User: The target is a MORN repeat variant from Variovorax.

Target sequence: MAESAARGPSCGASAVMSWTAYSRPTLRSHHQPSMPIDAELNIAEIPYESGAIRFRYARVMAPDRTRWIRHGLFVAYHENGTVASEGQYVDGKEDGPWRDLHPNGQPAAEGRYSAGRQVGAWRFWKPDGTQEPIADYGE

Starting antibody Fv: VH: QVQLVQSGAEVKKPGASVKVSCKAFGYSFTGYKIHWVRQAPGQGLEWVGWIYSYDGRTRYAQKFQGRVTMTRDTSISTAYMELSRLRSDDTAVYYCARSKPYPYRPLDSWGQGTMVTVSS VL: DIQMTQSPSSVSASVGDRVTIACQASQYIEYFLNWYQQRPGKAPQLLIYKADILHSGVPSRFSGSGSGTDFTLTINSLQPEDFATYYCQQNYDEPYTFGGGTKLEIK

Folding the sequences together gives this model.
């Protein structure tokens, strides 16, 4: 049975994933290694010194219960409140579609991560929307 | 090719100010932060702060707050760091280095450094 | 502020050796740890970011590992050009602090 849902609507995550559709993993097996069984969604909100939200992201407690591990949706904000980065973490590293944005809301970079490494084609734009050369990081 | 070219060496008296420039080549200047990092002779690296070339916002390490001012001129793709009320322990090589403005991005290109000597 | 402690402060090794350099953070920084190489008289250069990802153009004999507070840079099959000082840096939280450096001397 799905339990808690992600809190609040995602202000930019809908391009890569829906914040509100996030739910905790379904319990399957007592033998799954580092993943918590019946993990509840835990949302971190980290502010700038000004008090504006800097980061909002999903996390899970490590099996040894000594630290939080990023797992699920991630959003970072510019200090003016616009989205700076959005994507997903899996076991503490970026994984899947990723998007960075300029402070004016225009896309800055789009591509994919695999275990924290950029992979495949990445597109880049200047703040005025002019596209820069594509970088290809392979697989 | 990405390149950061800094102004030449400076010799200053205690109490003076110094302004170091960092001109960017080969990339979109307004899309990056410029960090300043210094290294006293025979010593390690010390982060001074950054300026975001896009809008000119700055962050300074607390140690330098009140004595450092970072600015930029987007028309010539140049960042500046000014350090005032110089002391002998400000003698160091001052590097500029860029990062993408997004969280957790490293200093991926560095200038050649500018030696600032503060002596009586 | 997050303090970064490197060890050893210096090491002498021969060409072909394996060298390991440690970096410890004073608090949990996840994996937001970078390594830089500084050759004598030159600016630092990015070597590794996010603890274990090699920067473009860095030889595969370099590797990084660790997360949390304890990190390691390893150089396999040391080459003459690896004579340099190595710095770790956290970019988890401002101010972005560096370790004290490890000077690698080639015998």
């Amino acid at each position: 049975m799905a339990e808690s849902a992600a809190r609040g609507p995602s202000c930019g995550a809908s391009a890569v994933m829906s914040w509100t559709a996030y739910s905790r993993p379904t319990l399957r097996s007592h033998h799954q290694p580092s993943m918590p069984i019946d993990a509840e969604l835990n949302i971190a909100e980290i502010p700038y010194e000004s008090g504006a939200i800097r980061f909002r992201y999903a996390r899970v407690m490590a099996p040894d219960r000594t630290r939080w591990i990023r797992h699920g949706l991630f959003v970072a904000y510019h200090e003016n409140g616009t989205v700076a980065s959005e994507g997903q973490y899996v076991d503490g590293k970026e994984d899947g579609p990723w998007r960075d944005l300029h402070p004016n809301g225009q896309p800055a970079a789009e591509g994919r991560y695999s275990a924290g490494r950029q992979v495949g084609a990445w597109r880049f734009w200047k703040p005025d929307g002019t596209q820069e050369p594509i970088a290809d990081y392979g697989e | 090719q990405v390149q950061l070219v800094q102004s030449g060496a400076e010799v200053k008296k205690p109490g003076a100010s110094v302004k170091v420039s960092c001109k960017a080549f080969g990339y979109s200047f307004t899309g990056y932060k410029i960090h300043w990092v210094r290294q006293a002779p025979g010593q390690g690296l010390e982060w001074v702060g950054w300026i975001y070339s896009y809008d000119g916002r700055t962050r300074y390490a607390q140690k330098f707050q009140g004595r450092v001012t970072m600015t930029r001129d987007t028309s010539i793709s140049t960042a500046y760091m000014e350090l005032s009320r110089l002391r002998s322990d400000d003698t160091a090589v001052y590097y500029c280095a860029r990062s993408k403005p997004y969280p957790y991005r490293p200093l991926d290109s560095w200038g050649q450094g500018t030696m600032v000597t503060v002596s009586s | 502020d997050i303090q970064m402690t490197q060890s050893p402060s210096s090491v002498s090794a021969s060409v072909g050796d394996r060298v390991t350099i440690a970096c410890q953070a004073s608090q949990y920084i996840e994996y937001f740890l970078n390594w830089y190489q500084q050759r004598p008289g030159k600016a630092p250069q990015l070597l590794i970011y996010k603890a274990d990802i090699l920067h473009s153009g860095v030889p595969s004999r370099f590797s990084g590992s660790g997360s949390g507070t304890d990190f390691t840079l390893t150089i396999n099959s040391l080459q003459p050009e690896d004579f340099a000082t190595y710095y770790c840096q956290q970019n988890y939280d401002e101010p972005y602090t560096f370790g004290g450096g490890t000077k690698l001397e080639i015998k």

Where is the site?

Advisor: The modelled site spans strands and loops, including target F55, R70, E94 and D100. All structures and mutation effects here are computed, not measured. Numbering is sequential along each chain.

User: Quick check on heavy-chain G31S/R57K: gain, loss, or wash?

Advisor: A large predicted gain, making this the working design. In CDR-H1, serine brushes target H102, W125, K126, P127 and E132, where glycine has no stable contact. In CDR-H2, lysine keeps arginine's salt bridge to target E79. These modest changes don't explain so large a gain.

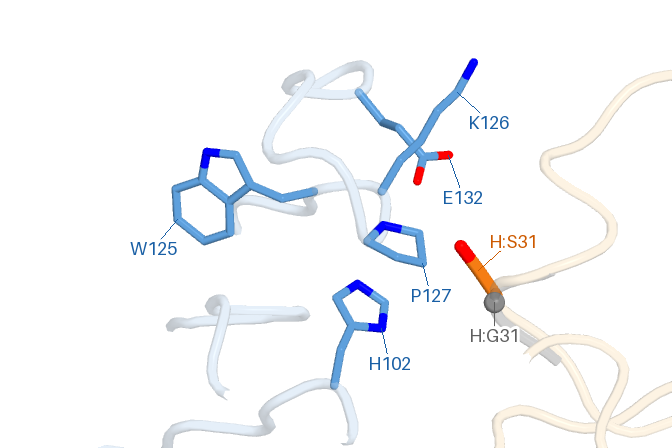
Heavy-chain G31S near target H102, W125 and K126, with old side chains gray, new ones orange and target residues blue. The close-ups each come from a single predicted structure, whose polar contacts are dashed; some don't hold up in repeat predictions, and the text doesn't count them.

User: If the binder carried light-chain Y28D/E30Q, would binding get stronger?

Advisor: Yes, it is predicted to, and both CDR-L1 mutations carry forward. Aspartate replaces tyrosine's packing against target R67 with a salt bridge, while glutamine gives up one to target R70. The pose shifts. The new charge pair may outweigh the lost one, but neither mutation is tested alone.

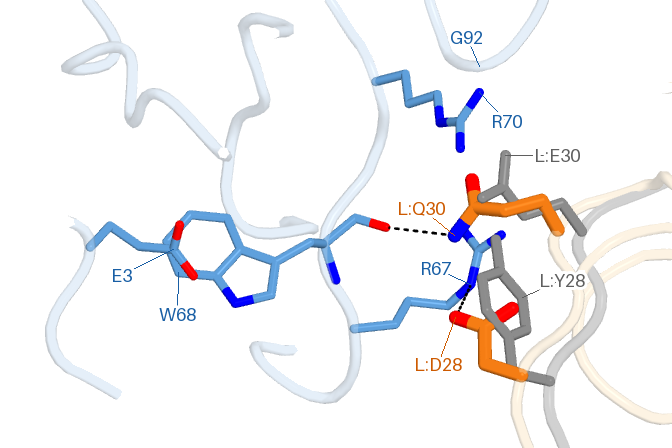
Light-chain Y28D/E30Q near target R67, W68 and R70.

User: Verdict on light-chain D28T/F32N?

Advisor: Strongly detrimental in the prediction, so the working design stands. Threonine touches target R67 but cannot pair with its charge. Asparagine loses phenylalanine's packing against target Y89 and only grazes R70. The pose moves, and either loss could matter.

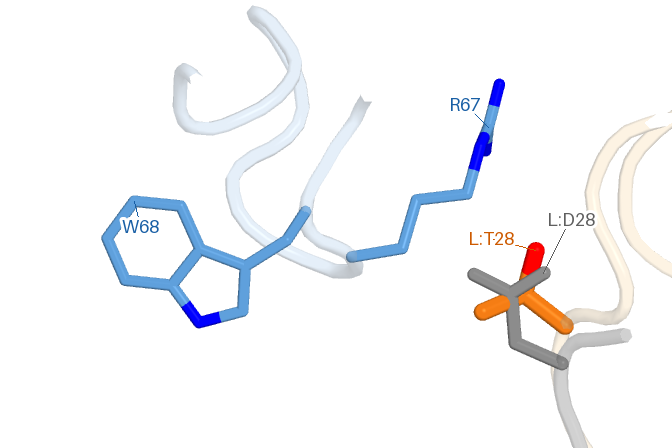
Light-chain D28T near target R67 and W68.

User: Any binding benefit from heavy-chain P103D with light-chain D28N?

Advisor: None; it's a large predicted liability. The CDR-H3 aspartate keeps proline's contact with target F55, adds F74 and forms a salt bridge to R70, but in a different pose. Asparagine loses the bridge to target R67. Removing proline's rigidity may also unsettle the loop.

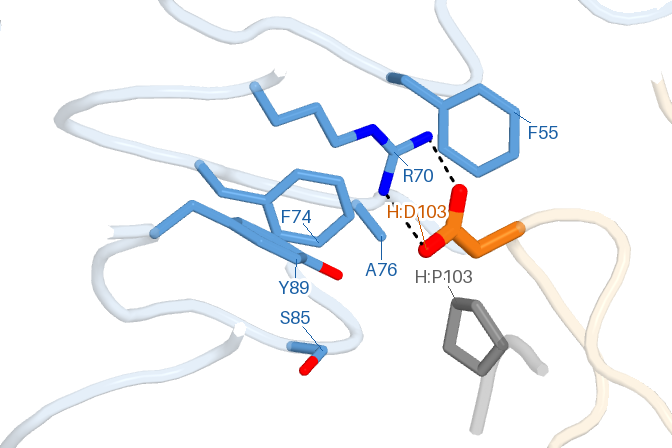
Heavy-chain P103D near target F55, R70 and F74.

User: Summarise the consequence of heavy-chain Y104E with light-chain K50Y.

Advisor: Greatly reduced predicted binding, with a shifted pose. Glutamate loses tyrosine's packing and hydrogen bond with target R70. In CDR-L2, replacing lysine removes a salt bridge to target E94 and a hydrogen bond to the G116 backbone, and the new ring finds no lasting partner.

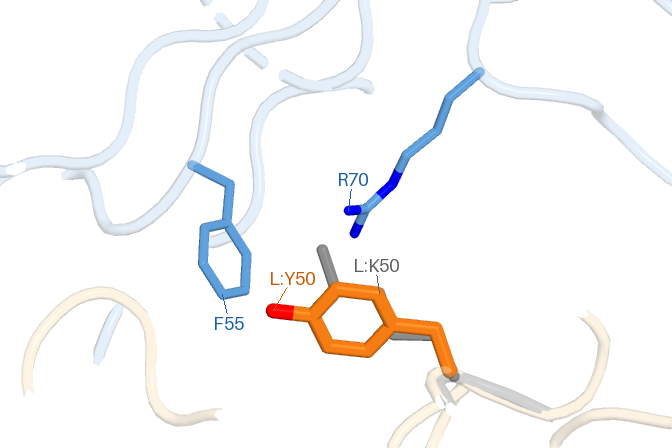
Light-chain K50Y with target F55 and R70, the old binder laid onto the new pose.

User: Is heavy-chain R59P/Y102N likely to gain or lose affinity?

Advisor: It is expected to lose a lot. Proline removes arginine's possible repulsion with target R54, but also its packing against Y48. Asparagine hydrogen-bonds to target D100 yet lacks tyrosine's reach to A108 and A109. The pose shifts, and lost packing may be the cost.

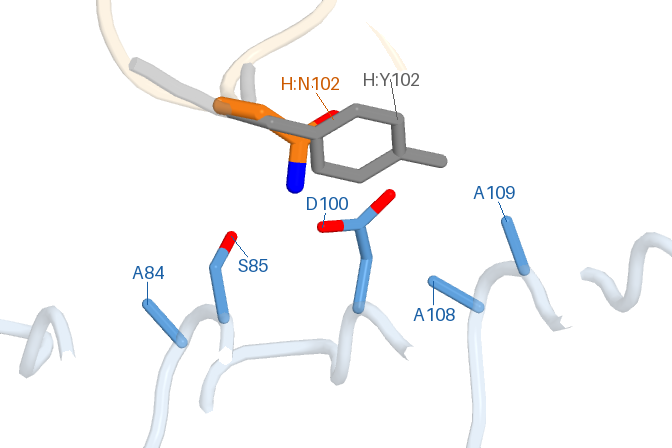
Heavy-chain Y102N near target D100, A108 and A109.

User: Light-chain F32L/D52T: gain, loss, or wash?

Advisor: A predicted loss. Leucine drops the ring's contact with target Y89, and neutral threonine forfeits aspartate's salt bridges to target K93 and R117. Both rounds replacing light-chain F32 fare worse, suggesting a role for the ring, though each includes another mutation.

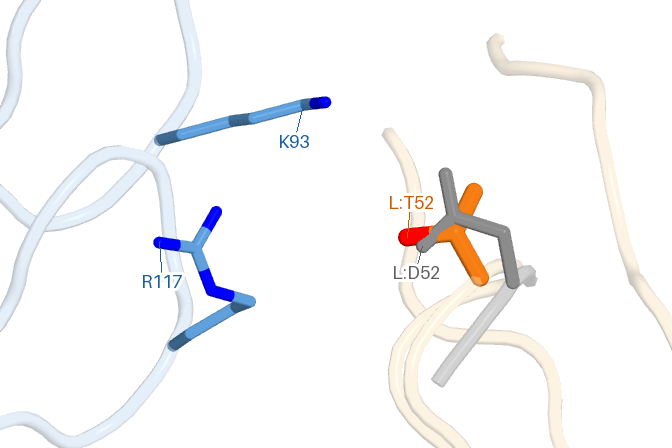
Light-chain D52T near target K93 and R117.

User: Would heavy-chain K100R with light-chain Q30E strengthen binding?

Advisor: Yes, in the prediction, and both join the working design. Glutamate, the starting residue, restores packing and a salt bridge with target R70, which glutamine only skims. Arginine lightly touches target F124, as lysine does, plus A108 and A109. Heavy-chain Y102 also gains contacts with target A84 and L101 while losing A108. The restored charge pair plausibly helps, but isn't isolated.

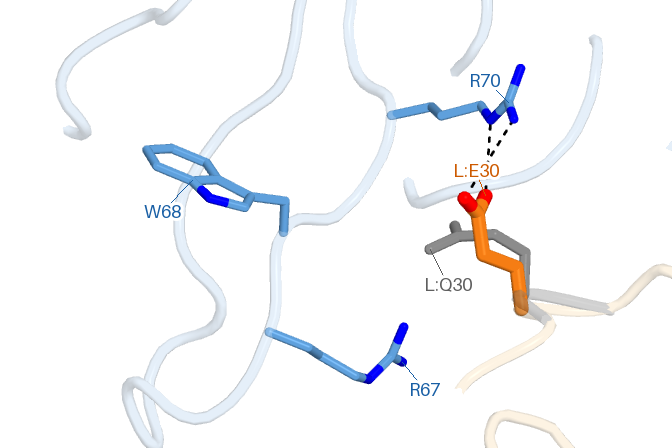
Light-chain Q30E near target R67, W68 and R70.

User: Verdict on heavy-chain Y104G/R105A?

Advisor: Predicted to be strongly detrimental. Glycine loses tyrosine's packing against target F55 and R70 and its hydrogen bond to R70. Alanine loses arginine's salt bridge to target D100. Neither small residue holds a contact, and the pose moves.

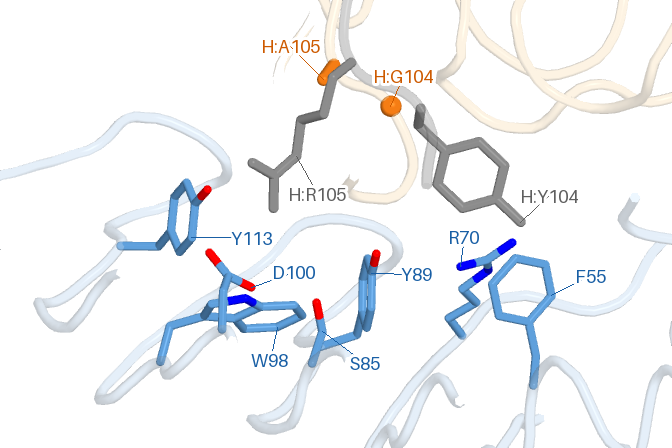
Heavy-chain Y104G/R105A near target F55, R70 and D100.

User: Any benefit from heavy-chain Y102N with light-chain Y92F?

Advisor: None; it's a predicted liability. Asparagine again engages target D100, but loses tyrosine's packing against A84 and L101 and its hydrogen bond to the L101 backbone. In CDR-L3, either ring merely grazes target R70, so the heavy-chain mutation seems the likelier cause.

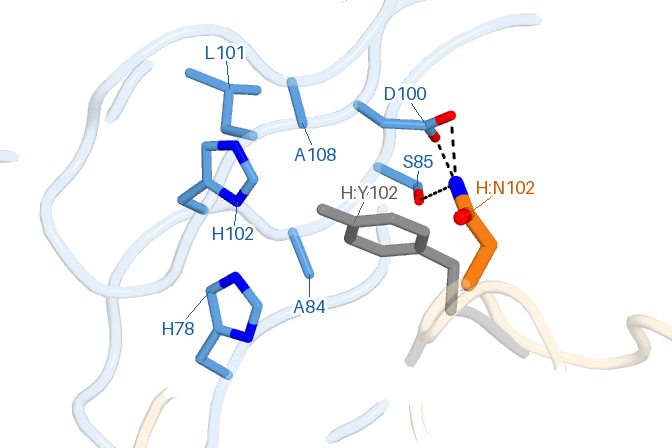
Heavy-chain Y102N near target A84, D100 and L101.

User: Summarise the consequence of heavy-chain Y102F/R105A.

Advisor: Essentially unaltered predicted binding, so the working design stays. Phenylalanine loses the backbone hydrogen bond but still lies against target A84, D100 and L101, adding A108. Alanine loses the bridge to target D100. Unless the effects cancel, both polar contacts look dispensable, which points to heavy-chain Y104G as the main cost in the earlier Y104G/R105A round.

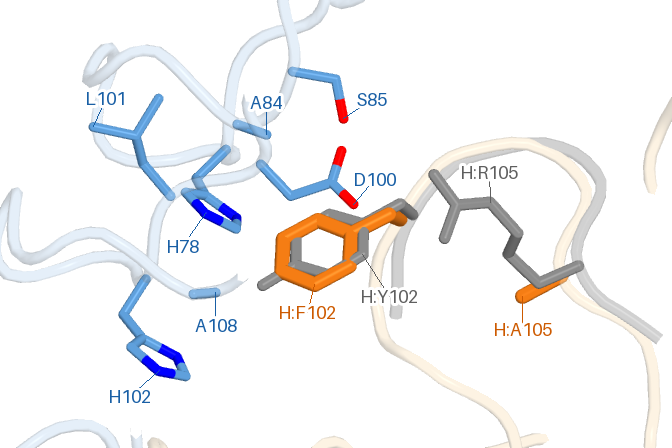
Heavy-chain Y102F/R105A near target A84, D100, L101 and A108.

User: Is heavy-chain Y102T with light-chain K50N likely to gain or lose affinity?

Advisor: It is predicted to lose affinity. Threonine touches target S85 and D100 but gives up the ring's contacts with A84 and L101. Asparagine contacts target K93 and trades lysine's salt bridge with E94 for a hydrogen bond. Reduced packing and weaker charge pairing could both contribute.

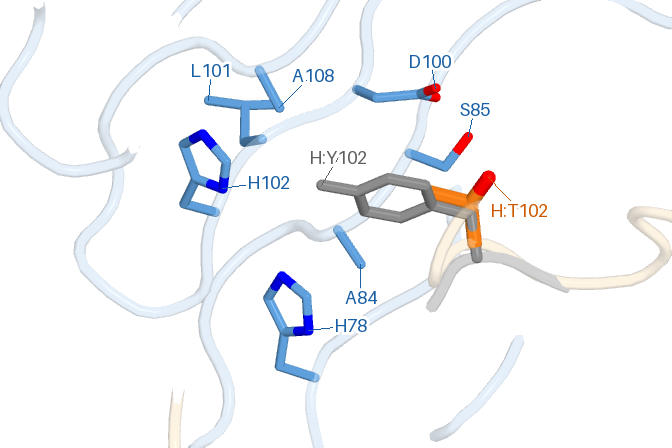
Heavy-chain Y102T near target A84, S85, D100 and L101.

User: Heavy-chain R105L with light-chain I53E: gain, loss, or wash?

Advisor: A predicted loss. Leucine drops the bridge to target D100. Glutamate rests against target R117 as isoleucine does, without forming a salt bridge, and light-chain K50 loses its hydrogen bond to target G116. Since heavy-chain R105 appears replaceable by alanine, glutamate may be responsible, though leucine could carry its own penalty.

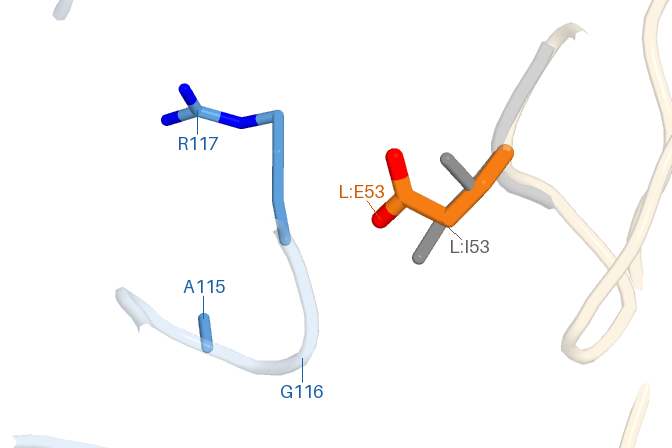
Light-chain I53E near target A115, G116 and R117.

User: Would heavy-chain Y54I with light-chain E30Y strengthen binding?

Advisor: No, it is predicted to weaken greatly. The mutations remove a ring lying against target P103 and P127 and an acid paired with target R70. The variant cannot be placed reliably on the target, so its new contacts are unknown.

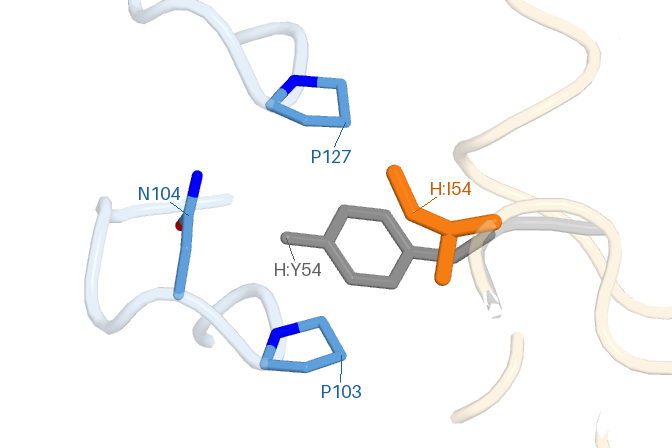
Heavy-chain Y54I near target P103, N104 and P127, the variant laid onto the earlier design's pose.

User: Which design is best overall?

Advisor: The one carrying heavy-chain G31S/R57K/K100R and light-chain Y28D, with light-chain E30 restored. It is predicted to bind far better than the start, through a confidently modelled interface.

Final sequence: VH: QVQLVQSGAEVKKPGASVKVSCKAFGYSFTSYKIHWVRQAPGQGLEWVGWIYSYDGKTRYAQKFQGRVTMTRDTSISTAYMELSRLRSDDTAVYYCARSRPYPYRPLDSWGQGTMVTVSS VL: DIQMTQSPSSVSASVGDRVTIACQASQDIEYFLNWYQQRPGKAPQLLIYKADILHSGVPSRFSGSGSGTDFTLTINSLQPEDFATYYCQQNYDEPYTFGGGTKLEIK

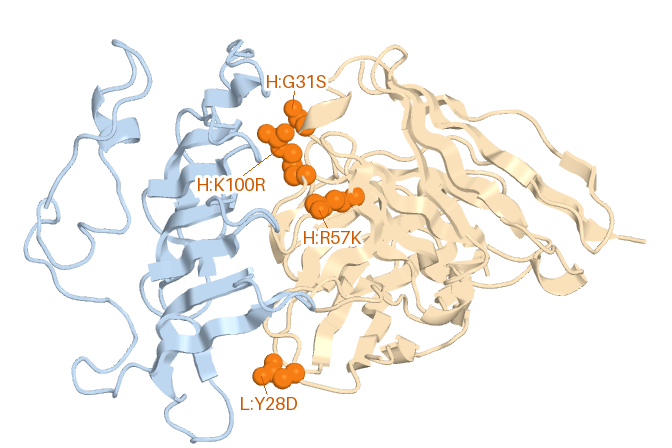
The final complex, with the target pale blue, the binder pale orange and side chains differing from the start as orange spheres.

User: What does this target want from a binder?

Advisor: Mutations come in pairs here, so individual roles are inferred. In the heavy chain, the predictions favor an aromatic CDR-H3: tyrosine or phenylalanine at 102 against target A84, D100 and L101, then proline at 103 and tyrosine at 104 over the target's F55 and R70 patch. They also favor serine at 31 together with lysine at 57, and keeping heavy-chain Y54 against target P103 and P127 and heavy-chain R59 beside target E79.

In the light chain, they favor complementary charges: E30 for target R70, K50 for target E94, and D52 for target K93 and R117. Light-chain D28 is favored too, although its bridge to target R67 is absent from the final model. Light-chain F32 and I53 supply nonpolar packing.

The predictions argue against shrinking the interface rings or stripping the CDR-L2 charges. Salt bridges need judging individually: the one from heavy-chain R105 seems expendable, and the new one from heavy-chain P103D comes in a much poorer design.